# An antibody Fv against a TnsA endonuclease N-terminal domain-containing protein

The target is a TnsA endonuclease N-terminal domain-containing protein from Pseudoalteromonas.

Target sequence: MCLVESSLEYDACFHFEYSPKIKSFEAQPLGFMYEFEGKSNRYTPDFLLTNTSNKQQLIEIKPKYKTESSDFIARFTQKRKTAREELGIDLVLVTDAQICIEPMLDNLKLLHQYAGYQALTELQLTILNLLARYKKLRVGELTQLIKVTVGDIFSSICRLLTLGKISSDLSSKLSLDSLVWCDE

Starting Fv, with heavy chain (HC) and light chain (LC) each numbered sequentially: VH: EVQLVQSGAEVKKPGESLKISCKGSGYTFTNAPLGWVRQMPGKGLEWMGYIFIEVGETRYSEKFKVQVTISADKSISTAYLQWSSLKASDTAMYYCARVTREKETLIDFDVWGQGTLVTVSS VL: DIVMTQTPLSLSVTPGQPASISCRSSQSLKNLQGKNDLHWYLQKPGQSPQLLIYEASNRFSGVPDRFSGSGSGTDFTLKISRVEAEDVGVYYCMQTRELPPTFGQGTKVEIK

Co-folded model of the target and the binder:
């Protein structure tokens, strides 16, 4: 249910924050002028993303149904051309089709509840040691290896995922069946 | 008292199938992973694989991954090591051994089965 | 795979004398909590292996205090302060730092 621009922009931030390929993002970056139908118009993109190779993209967030008109398509095509030719930066359209993907968006919002500054707990270090030993484990396998509550294991897994210390397939709902591992 | 009791010695010919067993008692069988270890005649110990019994997941040594199947039947507290086609080079003693946990510490192979001697000869 | 190398491979000891067995790993066995994932086993003649020492230095329950383990990282030692007749057999070190767990070649201990 991501039908308003401010709601989509809010939800898009979860994708940007937790993507391993994105170094940083900035809301409402410096805008630029573009020509359309004989007039000079000002445009401010919704976000500027910087990837881990320091390449940048400008992002326009829009509900998909608003991107289907000929007027929008024509204007956006001109905005994209101007960004490429005058700024050397790609302008990319992102809609609810890319943002409102479940269960991924729900998973990312769950992980965000574990954001913040904290040192790793002894349980979290134990989990990392077990993943070094066994390579990949289902969250449920951890209940055979560690004598703590399922809730403590799950919260620790969410924290480690949020910190980027472990990985999982976030396109599936996080559960006891989720496979987790350390990237090298 | 914790025990792992293995099935008896086997004499087989190359190409035959075999399934040997390891029955656990004196502890909750599903709470501990179980491993299989091979010892060829006059040789050292080789890890073959683990099974996480509650969830049924296995981890194999690359050497044994396509040669054996590790499984368990939770209802009778028994793990199995199985060959579909034995080779003479499979002649060895085979041990099962459990992984136990003490709080947050794993202790590998604290209890071993008595071993099952498998002899494969023409 | 982590290679475990034991020295010596054979050891003859006069009863009551000390014995020392070395185990060296190709990689550090120290985990993120500072513990060493190195364990020692004894296989007496005709028997299954039995655990002696876990995490390099911790004696397993029921193991006599003449057995001690030491070392860290890549170099580990099992010591028997006074060898007894019942200590005869093959001693193995094993690492569980990562899959596959691997054993040393074994050290056969005999009485002179």
């Amino acid at each position: 249910m991501c039908l308003v621009e401010s709601s989509l922009e809010y939800d898009a931030c979860f994708h940007f924050e937790y993507s391993p390929k994105i170094k940083s993002f900035e809301a409402q970056p410096l805008g630029f002028m573009y020509e359309f139908e004989g007039k000079s118009n000002r445009y401010t993109p919704d976000f500027l993303l910087t990837n881990t190779s320091n390449k940048q993209q400008l992002i326009e967030i829009k509900p998909k149904y608003k991107t289907e008109s000929s007027d929008f398509i024509a204007r956006f095509t001109q905005k994209r051309k101007t960004a490429r030719e005058e700024l050397g930066i790609d302008l990319v359209l992102v809609t609810d089709a890319q943002i409102c993907i479940e269960p991924m968006l729900d998973n990312l919002k769950l992980l965000h509840q574990y954001a913040g500054y904290q040192a790793l707990t002894e349980l979290q270090l134990t989990i990392l040691n077990l993943l070094a030993r066994y390579k990949k484990l289902r969250v449920g396998e951890l209940t055979q290896l560690i004598k703590v509550t399922v809730g403590d294991i799950f919260s620790s897994i969410c924290r480690l995922l949020t910190l980027g210390k472990i990985s999982s397939d976030l396109s599936s709902k996080l559960s006891l069946d989720s496979l987790v591992w350390c990237d090298e | 008292e914790v025990q792992l009791v293995q099935s008896g010695a086997e004499v087989k010919k190359p190409g035959e199938s075999l399934k040997i067993s390891c029955k656990g008692s004196g502890y909750t069988f599903t709470n501990a992973p179980l491993g299989w270890v091979r010892q060829m005649p006059g040789k050292g110990l080789e890890w073959m694989g683990y099974i996480f019994i509650e969830v049924g997941e296995t981890r194999y040594s690359e050497k044994f991954k396509v040669q054996v199947t590790i499984s368990a039947d939770k209802s009778i507290s028994t793990a199995y090591l199985q060959w579909s086609s034995l080779k003479a080079s499979d002649t060895a003693m085979y041990y099962c051994a459990r992984v136990t946990r003490e709080k947050e510490t794993l202790i590998d192979f604290d209890v071993w089965g008595q071993g099952t001697l498998v002899t494969v000869s023409s | 795979d982590i290679v475990m190398t034991q020295t010596p491979l054979s050891l003859s000891v006069t009863p009551g004398q000390p014995a020392s067995i070395s185990c060296r790993s190709s990689q550090s066995l120290k985990n993120l909590q500072g513990k060493n994932d190195l364990h020692w086993y004894l296989q007496k003649p005709g028997q299954s292996p039995q655990l002696l020492i876990y995490e390099a230095s911790n004696r397993f329950s029921g193991v006599p205090d003449r057995f001690s383990g030491s070392g860290s990282g890549t170099d580990f030692t099992l010591k028997i302060s006074r060898v007894e007749a019942e200590d005869v057999g093959v001693y193995y070190c094993m690492q569980t730092r990562e899959l596959p767990p691997t054993f040393g070649q074994g050290t056969k201990v005999e009485i002179k």

All structures and outcomes described here are computed predictions, and none has been measured in an experiment.

## The HC loops around target Leu130, Gln144 and Leu145

The first mutant combines HC p.Leu106Trp with LC p.Asn31Ser. HC Leu106 rests against target Leu130 and Leu145, and LC Asn31 against target Asn129. Predicted binding is reduced, so the starting Fv remains the working design. The complex cannot be modelled reliably. Tryptophan may be too bulky for this site, but the LC substitution could also be responsible.

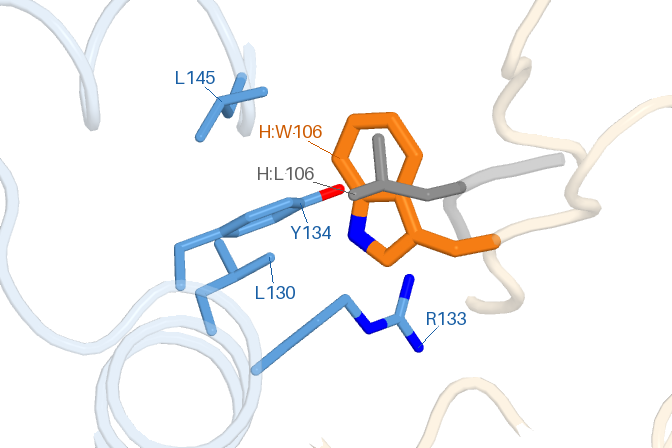
HC p.Leu106Trp is shown with the old side chain gray, the new one orange, and target Leu130, Arg133, Tyr134 and Leu145 blue. Dashes in these pictures mark polar contacts in a single prediction; only those that persist from model to model count as bonds in the text.

HC p.Ile53Leu alters a residue that only grazes target Gln144. Predicted binding is unchanged, and isoleucine stays. Leucine makes no consistent contact, suggesting that the branching of this side chain matters little.

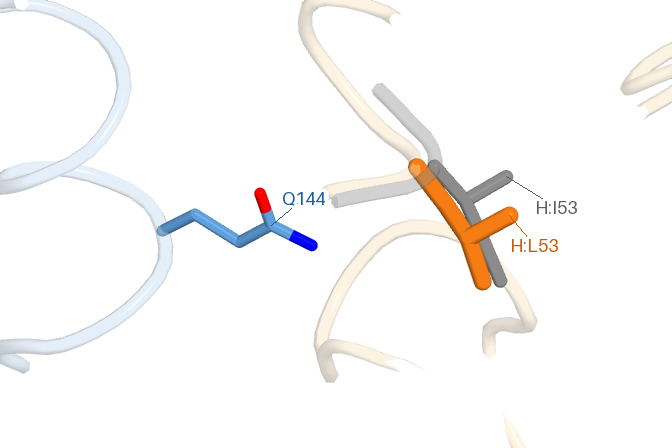
HC p.Ile53Leu is shown beside target Gln144.

HC p.Thr30Ala replaces a CDR-H1 residue whose backbone hydrogen-bonds to target Gln144. The mutant comes out level in the prediction and is set aside. Alanine keeps the bond, which needs no particular side chain, and this probably explains the tolerance. HC Leu106 loses its contacts with target Leu130 and Leu145 at no evident cost.

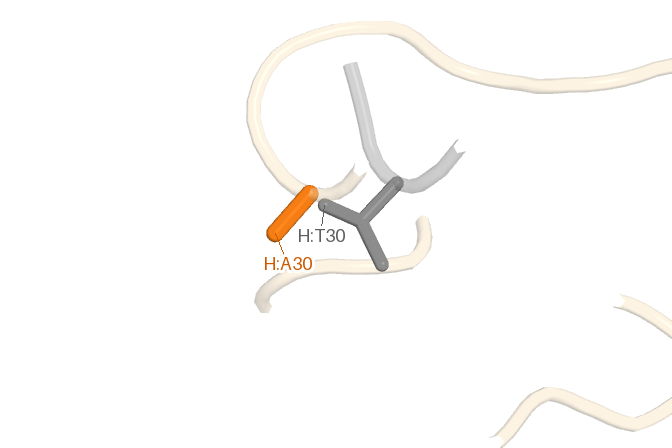
HC p.Thr30Ala is shown with no target residue near enough to draw.

## The LC loops along target Glu122 to Arg133

LC p.Gln33Asn is paired with LC p.Arg97Ile. LC Gln33 hydrogen-bonds to target Glu122, Thr126 and Asn129 and lies against Leu125, while LC Arg97 only brushes target Asn129, Ala132 and Arg133. Predicted binding holds steady, and neither substitution is kept. The shorter asparagine still bonds to target Glu122 and Asn129, and the isoleucine remains peripheral. The full glutamine network appears dispensable.

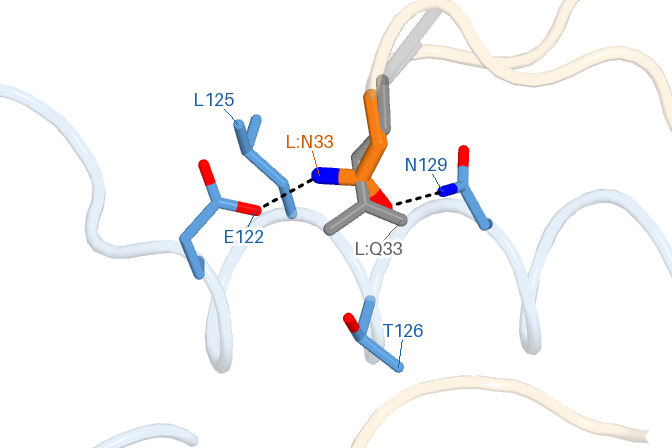
LC p.Gln33Asn is shown with target Glu122, Leu125, Thr126 and Asn129.

LC p.Gln33Asn returns alongside HC p.Ile53Thr, altering that same network and the glancing contact with target Gln144. The prediction is again level, and the working design stands. LC Asn33 now bonds only to target Asn129, while HC Thr53 gains a hydrogen bond to target Gln144 and HC Arg101 one to the backbone of target Ile146. Gains may offset losses, or these bonds may each be worth little because water competes for them.

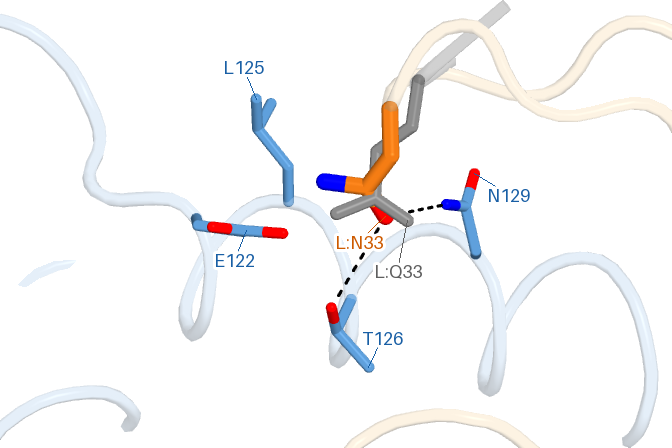
LC p.Gln33Asn in this mutant is drawn beside target Glu122, Leu125, Thr126 and Asn129.

## CDR-H3 and CDR-H2 across the target helices

The next mutant carries HC p.Arg101Pro and HC p.Glu104Tyr, both in CDR-H3. HC Arg101 hydrogen-bonds to the backbone of target Gln144, and HC Glu104 scarcely reaches target Glu122 and Thr126. The pair comes out ahead in the prediction and enters the working design. Proline lies against target Leu145 and Lys147, and tyrosine against target Glu122, Leu123 and Val148, although some CDR-H2 and LC contacts disappear. Added nonpolar contact or a stiffer loop could explain the gain, but this mutant alone cannot assign it to either substitution.

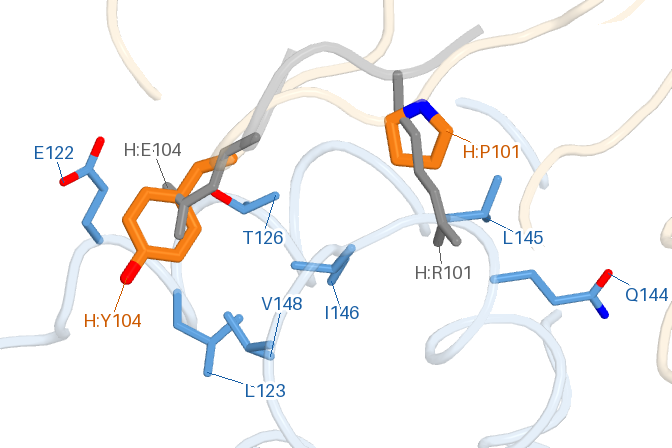
HC p.Arg101Pro and HC p.Glu104Tyr are shown with target Glu122, Leu123, Gln144, Leu145 and Val148.

HC p.Tyr50Arg replaces a CDR-H2 ring that sits against target Tyr134. Predicted binding is reduced, so tyrosine is retained. Arginine still reaches target Tyr134, while HC Glu54 loses a backbone hydrogen bond to target Gln144. A flexible cation is probably a poorer partner here than an aromatic ring, particularly with target Arg133 nearby.

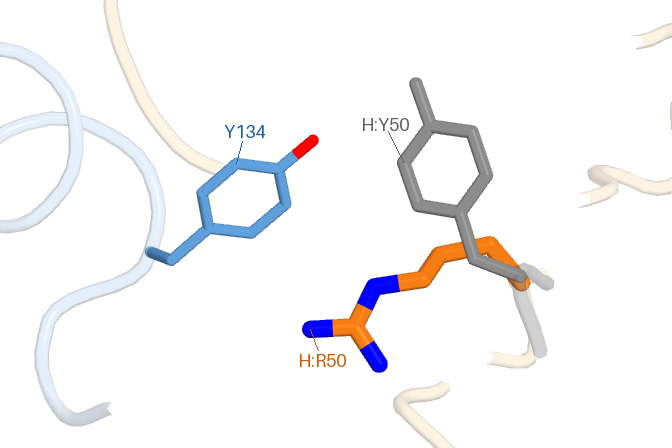
HC p.Tyr50Arg is shown next to target Tyr134.

HC p.Asp108Tyr exchanges the residue that forms a salt bridge with target Arg133. This mutant falls far behind in the prediction and is dropped. No dependable bound arrangement emerges, so its contacts are unknown. The likely cause is loss of the charge pair, perhaps compounded by the bulk of the ring.

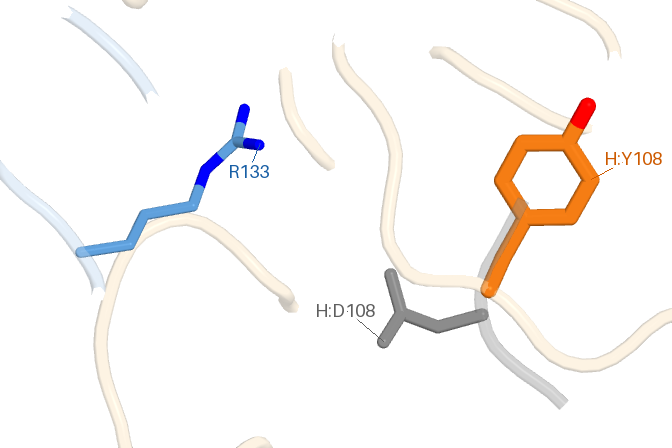
HC p.Asp108Tyr is shown beside target Arg133.

HC p.Pro101Lys comes with LC p.Gln33Asn. In the working design, the proline touches target Leu145 and Lys147, and the glutamine touches target Leu125 and bonds to Asn129. With predicted binding unchanged, neither is adopted. Lysine runs along target Gln144 to Lys147 and hydrogen-bonds to the backbone of target Thr143, while asparagine bonds to target Thr126. The long hydrocarbon stem of lysine may stand in for the proline ring.

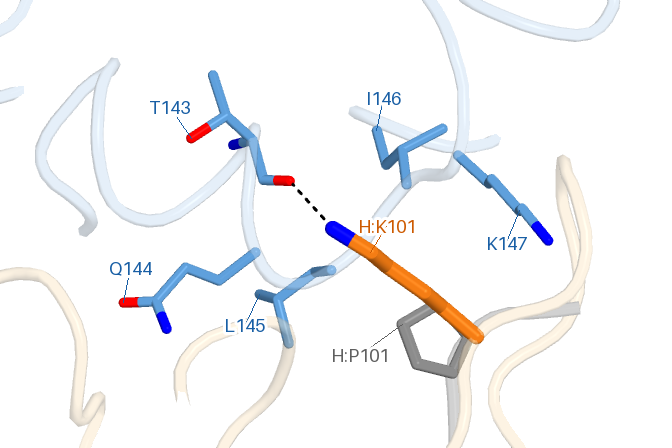
HC p.Pro101Lys is shown along target Thr143 to Lys147.

HC p.Leu106Pro changes the residue facing target Leu130 and Leu145. Predicted binding is improved, and the substitution is carried forward. Proline keeps both leucine contacts. Elsewhere, HC Pro33 and HC Phe52 now meet target Gln144, and HC Val55 meets target Glu141. The compact ring may let neighboring loops settle closer, or hold CDR-H3 in a suitable shape by restricting its backbone.

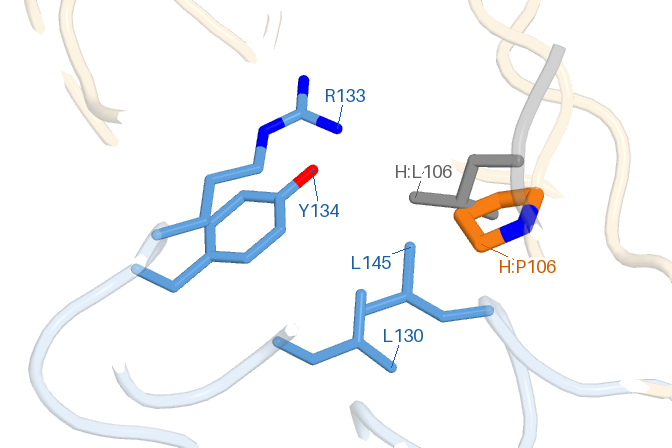
HC p.Leu106Pro is shown among target Leu130, Arg133, Tyr134 and Leu145.

## CDR-H1 and CDR-H2 around target Glu141 and Gln144

HC p.Phe52Val replaces a ring that spans target Tyr134, Glu141, Gln144 and Leu145. The mutant comes out behind in the prediction, and phenylalanine stays. Valine reaches only target Gln144, and HC Tyr50 loses a hydrogen bond to target Arg133. Being hydrophobic seems insufficient here without the breadth to cover the patch.

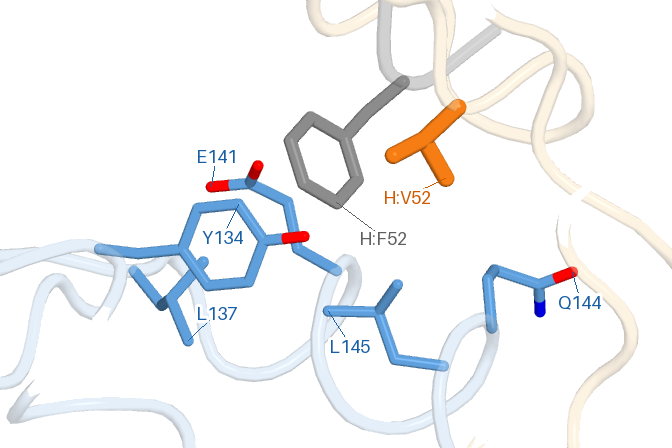
HC p.Phe52Val is shown with target Tyr134, Leu137, Glu141, Gln144 and Leu145.

HC p.Ala32His and HC p.Glu57Ser are made together. HC Ala32 has only marginal contact with target Gln144. HC Glu57 forms a salt bridge with target Arg138 but also sits close to the negatively charged target Glu141. Predicted binding is improved, and both join the working design. Histidine remains marginal, whereas serine gives up the salt bridge and hydrogen-bonds to target Glu141. HC Thr30 and HC Val55 also gain backbone hydrogen bonds to target Gln144. Relief of charge repulsion is a plausible reason, though a contribution from histidine cannot be excluded.

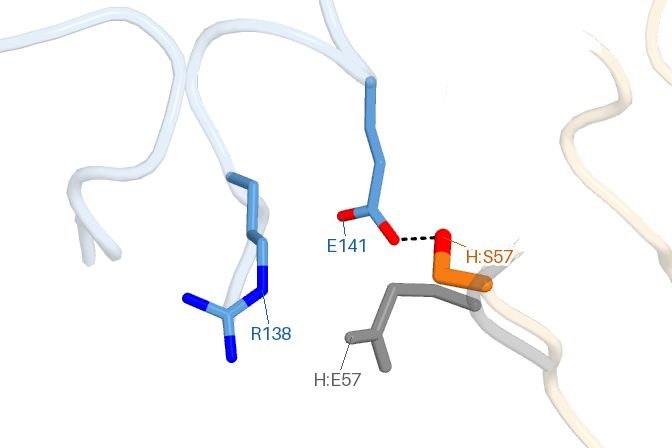
HC p.Glu57Ser is shown near target Arg138 and Glu141.

## CDR-H3 near target Glu122 and Leu145 to Val148

HC p.Tyr104Glu restores the starting residue where tyrosine leans on target Glu122 and bonds through its backbone to target Thr126. Predicted binding is unchanged, and tyrosine is kept. Glutamate preserves the backbone bond, and its closeness to the like charge of target Glu122 carries no apparent penalty. This suggests that HC Pro101 supplies most of the earlier paired gain, although the surrounding design now differs.

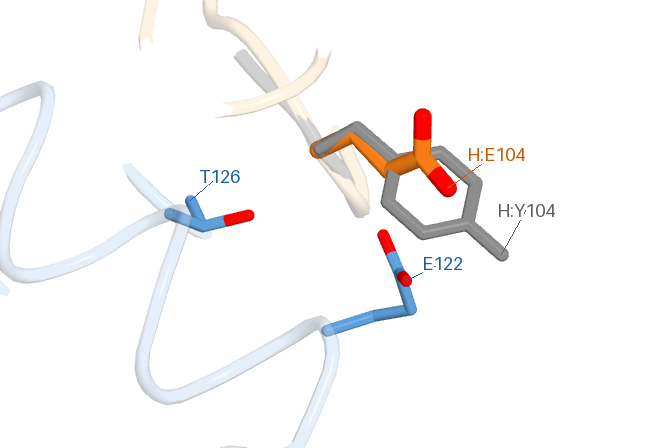
HC p.Tyr104Glu is shown with target Glu122 and Thr126.

HC p.Pro101Phe and HC p.Pro106Tyr replace the prolines that contact target Gln144 to Ile146 and target Leu130 and Leu145, respectively. Predicted binding is sharply reduced, so both prolines remain. Phenylalanine touches target Thr126, Leu145 and Ile146, while tyrosine keeps both leucine contacts and bonds to the backbone of target Leu145. However, HC Pro33 and HC Phe52 lose target Gln144, and HC Val55 loses its packing against target Glu141. The larger rings may prop the interface apart or reshape the loop, and their effects cannot be separated.

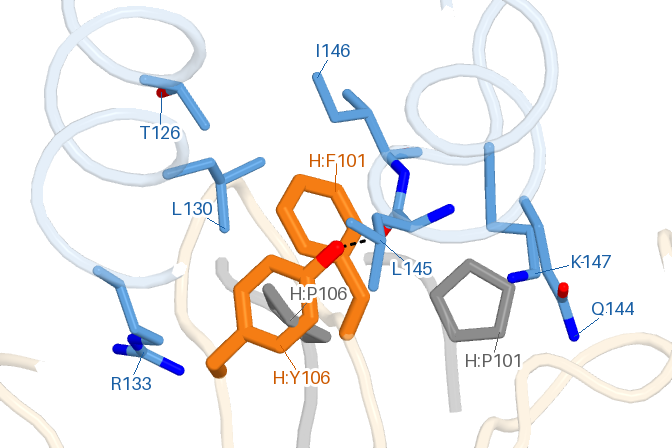
HC p.Pro101Phe and HC p.Pro106Tyr are shown with target Thr126, Leu130, Arg133 and Gln144 to Lys147.

HC p.Phe52His is combined with HC p.Pro101Thr. The phenylalanine covers target Tyr134, Glu141, Gln144 and Leu145, and the proline lines target Gln144 to Ile146. The mutant lands far behind in the prediction and is discarded. Histidine retains only target Leu145. Threonine bonds to that residue's backbone and touches target Lys147, but the main-chain hydrogen bond between HC Glu102 and target Lys147 is lost. Both substitutions bring polar groups to a partly nonpolar surface, and either or both may cause the loss.

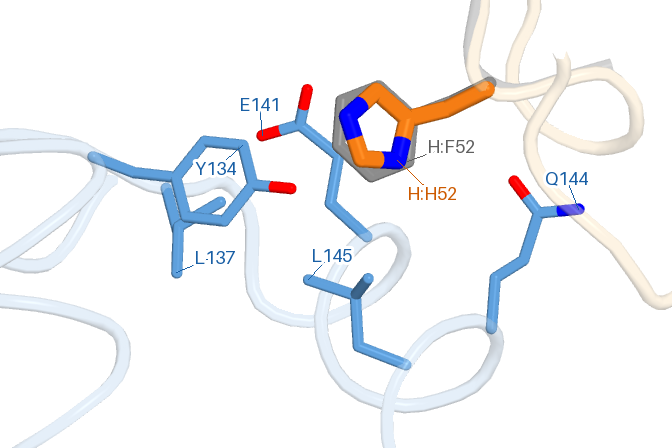
HC p.Phe52His is shown with target Tyr134, Leu137, Glu141, Gln144 and Leu145.

HC p.Lys103Trp is paired with LC p.Arg97Gln. The lysine skims target Thr126 and Ile146 to Val148, and the arginine skims target Asn129, Ala132 and Arg133. The prediction is level, and neither is carried forward. Tryptophan settles against target Val148, while glutamine only grazes target Arg133. Both positions probably lie too near the rim to matter much.

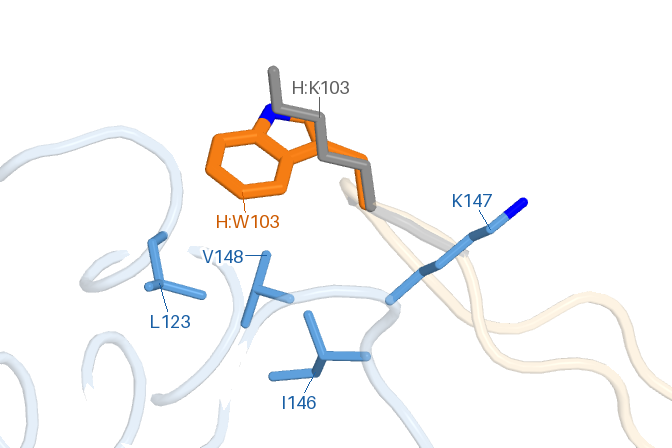
HC p.Lys103Trp is shown with target Leu123, Ile146, Lys147 and Val148.

## The whole interface

The best design overall carries HC p.Ala32His, p.Glu57Ser, p.Arg101Pro, p.Glu104Tyr and p.Leu106Pro, with the LC unaltered. It comes out far ahead of the start in the prediction, and its interface is modelled with confidence.

Final sequence: VH: EVQLVQSGAEVKKPGESLKISCKGSGYTFTNHPLGWVRQMPGKGLEWMGYIFIEVGSTRYSEKFKVQVTISADKSISTAYLQWSSLKASDTAMYYCARVTPEKYTPIDFDVWGQGTLVTVSS VL: DIVMTQTPLSLSVTPGQPASISCRSSQSLKNLQGKNDLHWYLQKPGQSPQLLIYEASNRFSGVPDRFSGSGSGTDFTLKISRVEAEDVGVYYCMQTRELPPTFGQGTKVEIK

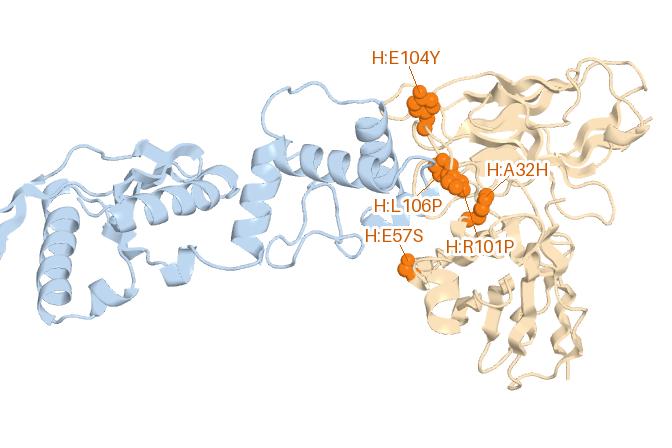
The final complex is shown with the target pale blue, the binder pale orange and side chains that differ from the start as orange spheres.

The predictions favor a binder that pairs target Arg133 with an acidic residue, HC Asp108, and covers target Tyr134 and Leu145 with the aromatic pair HC Tyr50 and HC Phe52. Compact proline suits HC 106, against target Leu130 and Leu145. HC 101 appears to need a side chain that lies along target Leu145 and its neighbors, with proline and lysine both accommodated. Near target Glu141, a small neutral hydrogen-bond donor at HC 57 seems preferable, though serine is tested only alongside HC His32. LC residues 31 to 33, 96 and 99 line the target helix from Glu122 to Tyr134, with either glutamine or asparagine tolerated at LC 33.

The predictions argue against tyrosine at HC 108, arginine at HC 50 and a small side chain at HC 52. They also disfavor paired bulky rings at HC 101 and 106, and paired polar replacements at HC 52 and 101. Extra contacts at the rim bring little predicted benefit.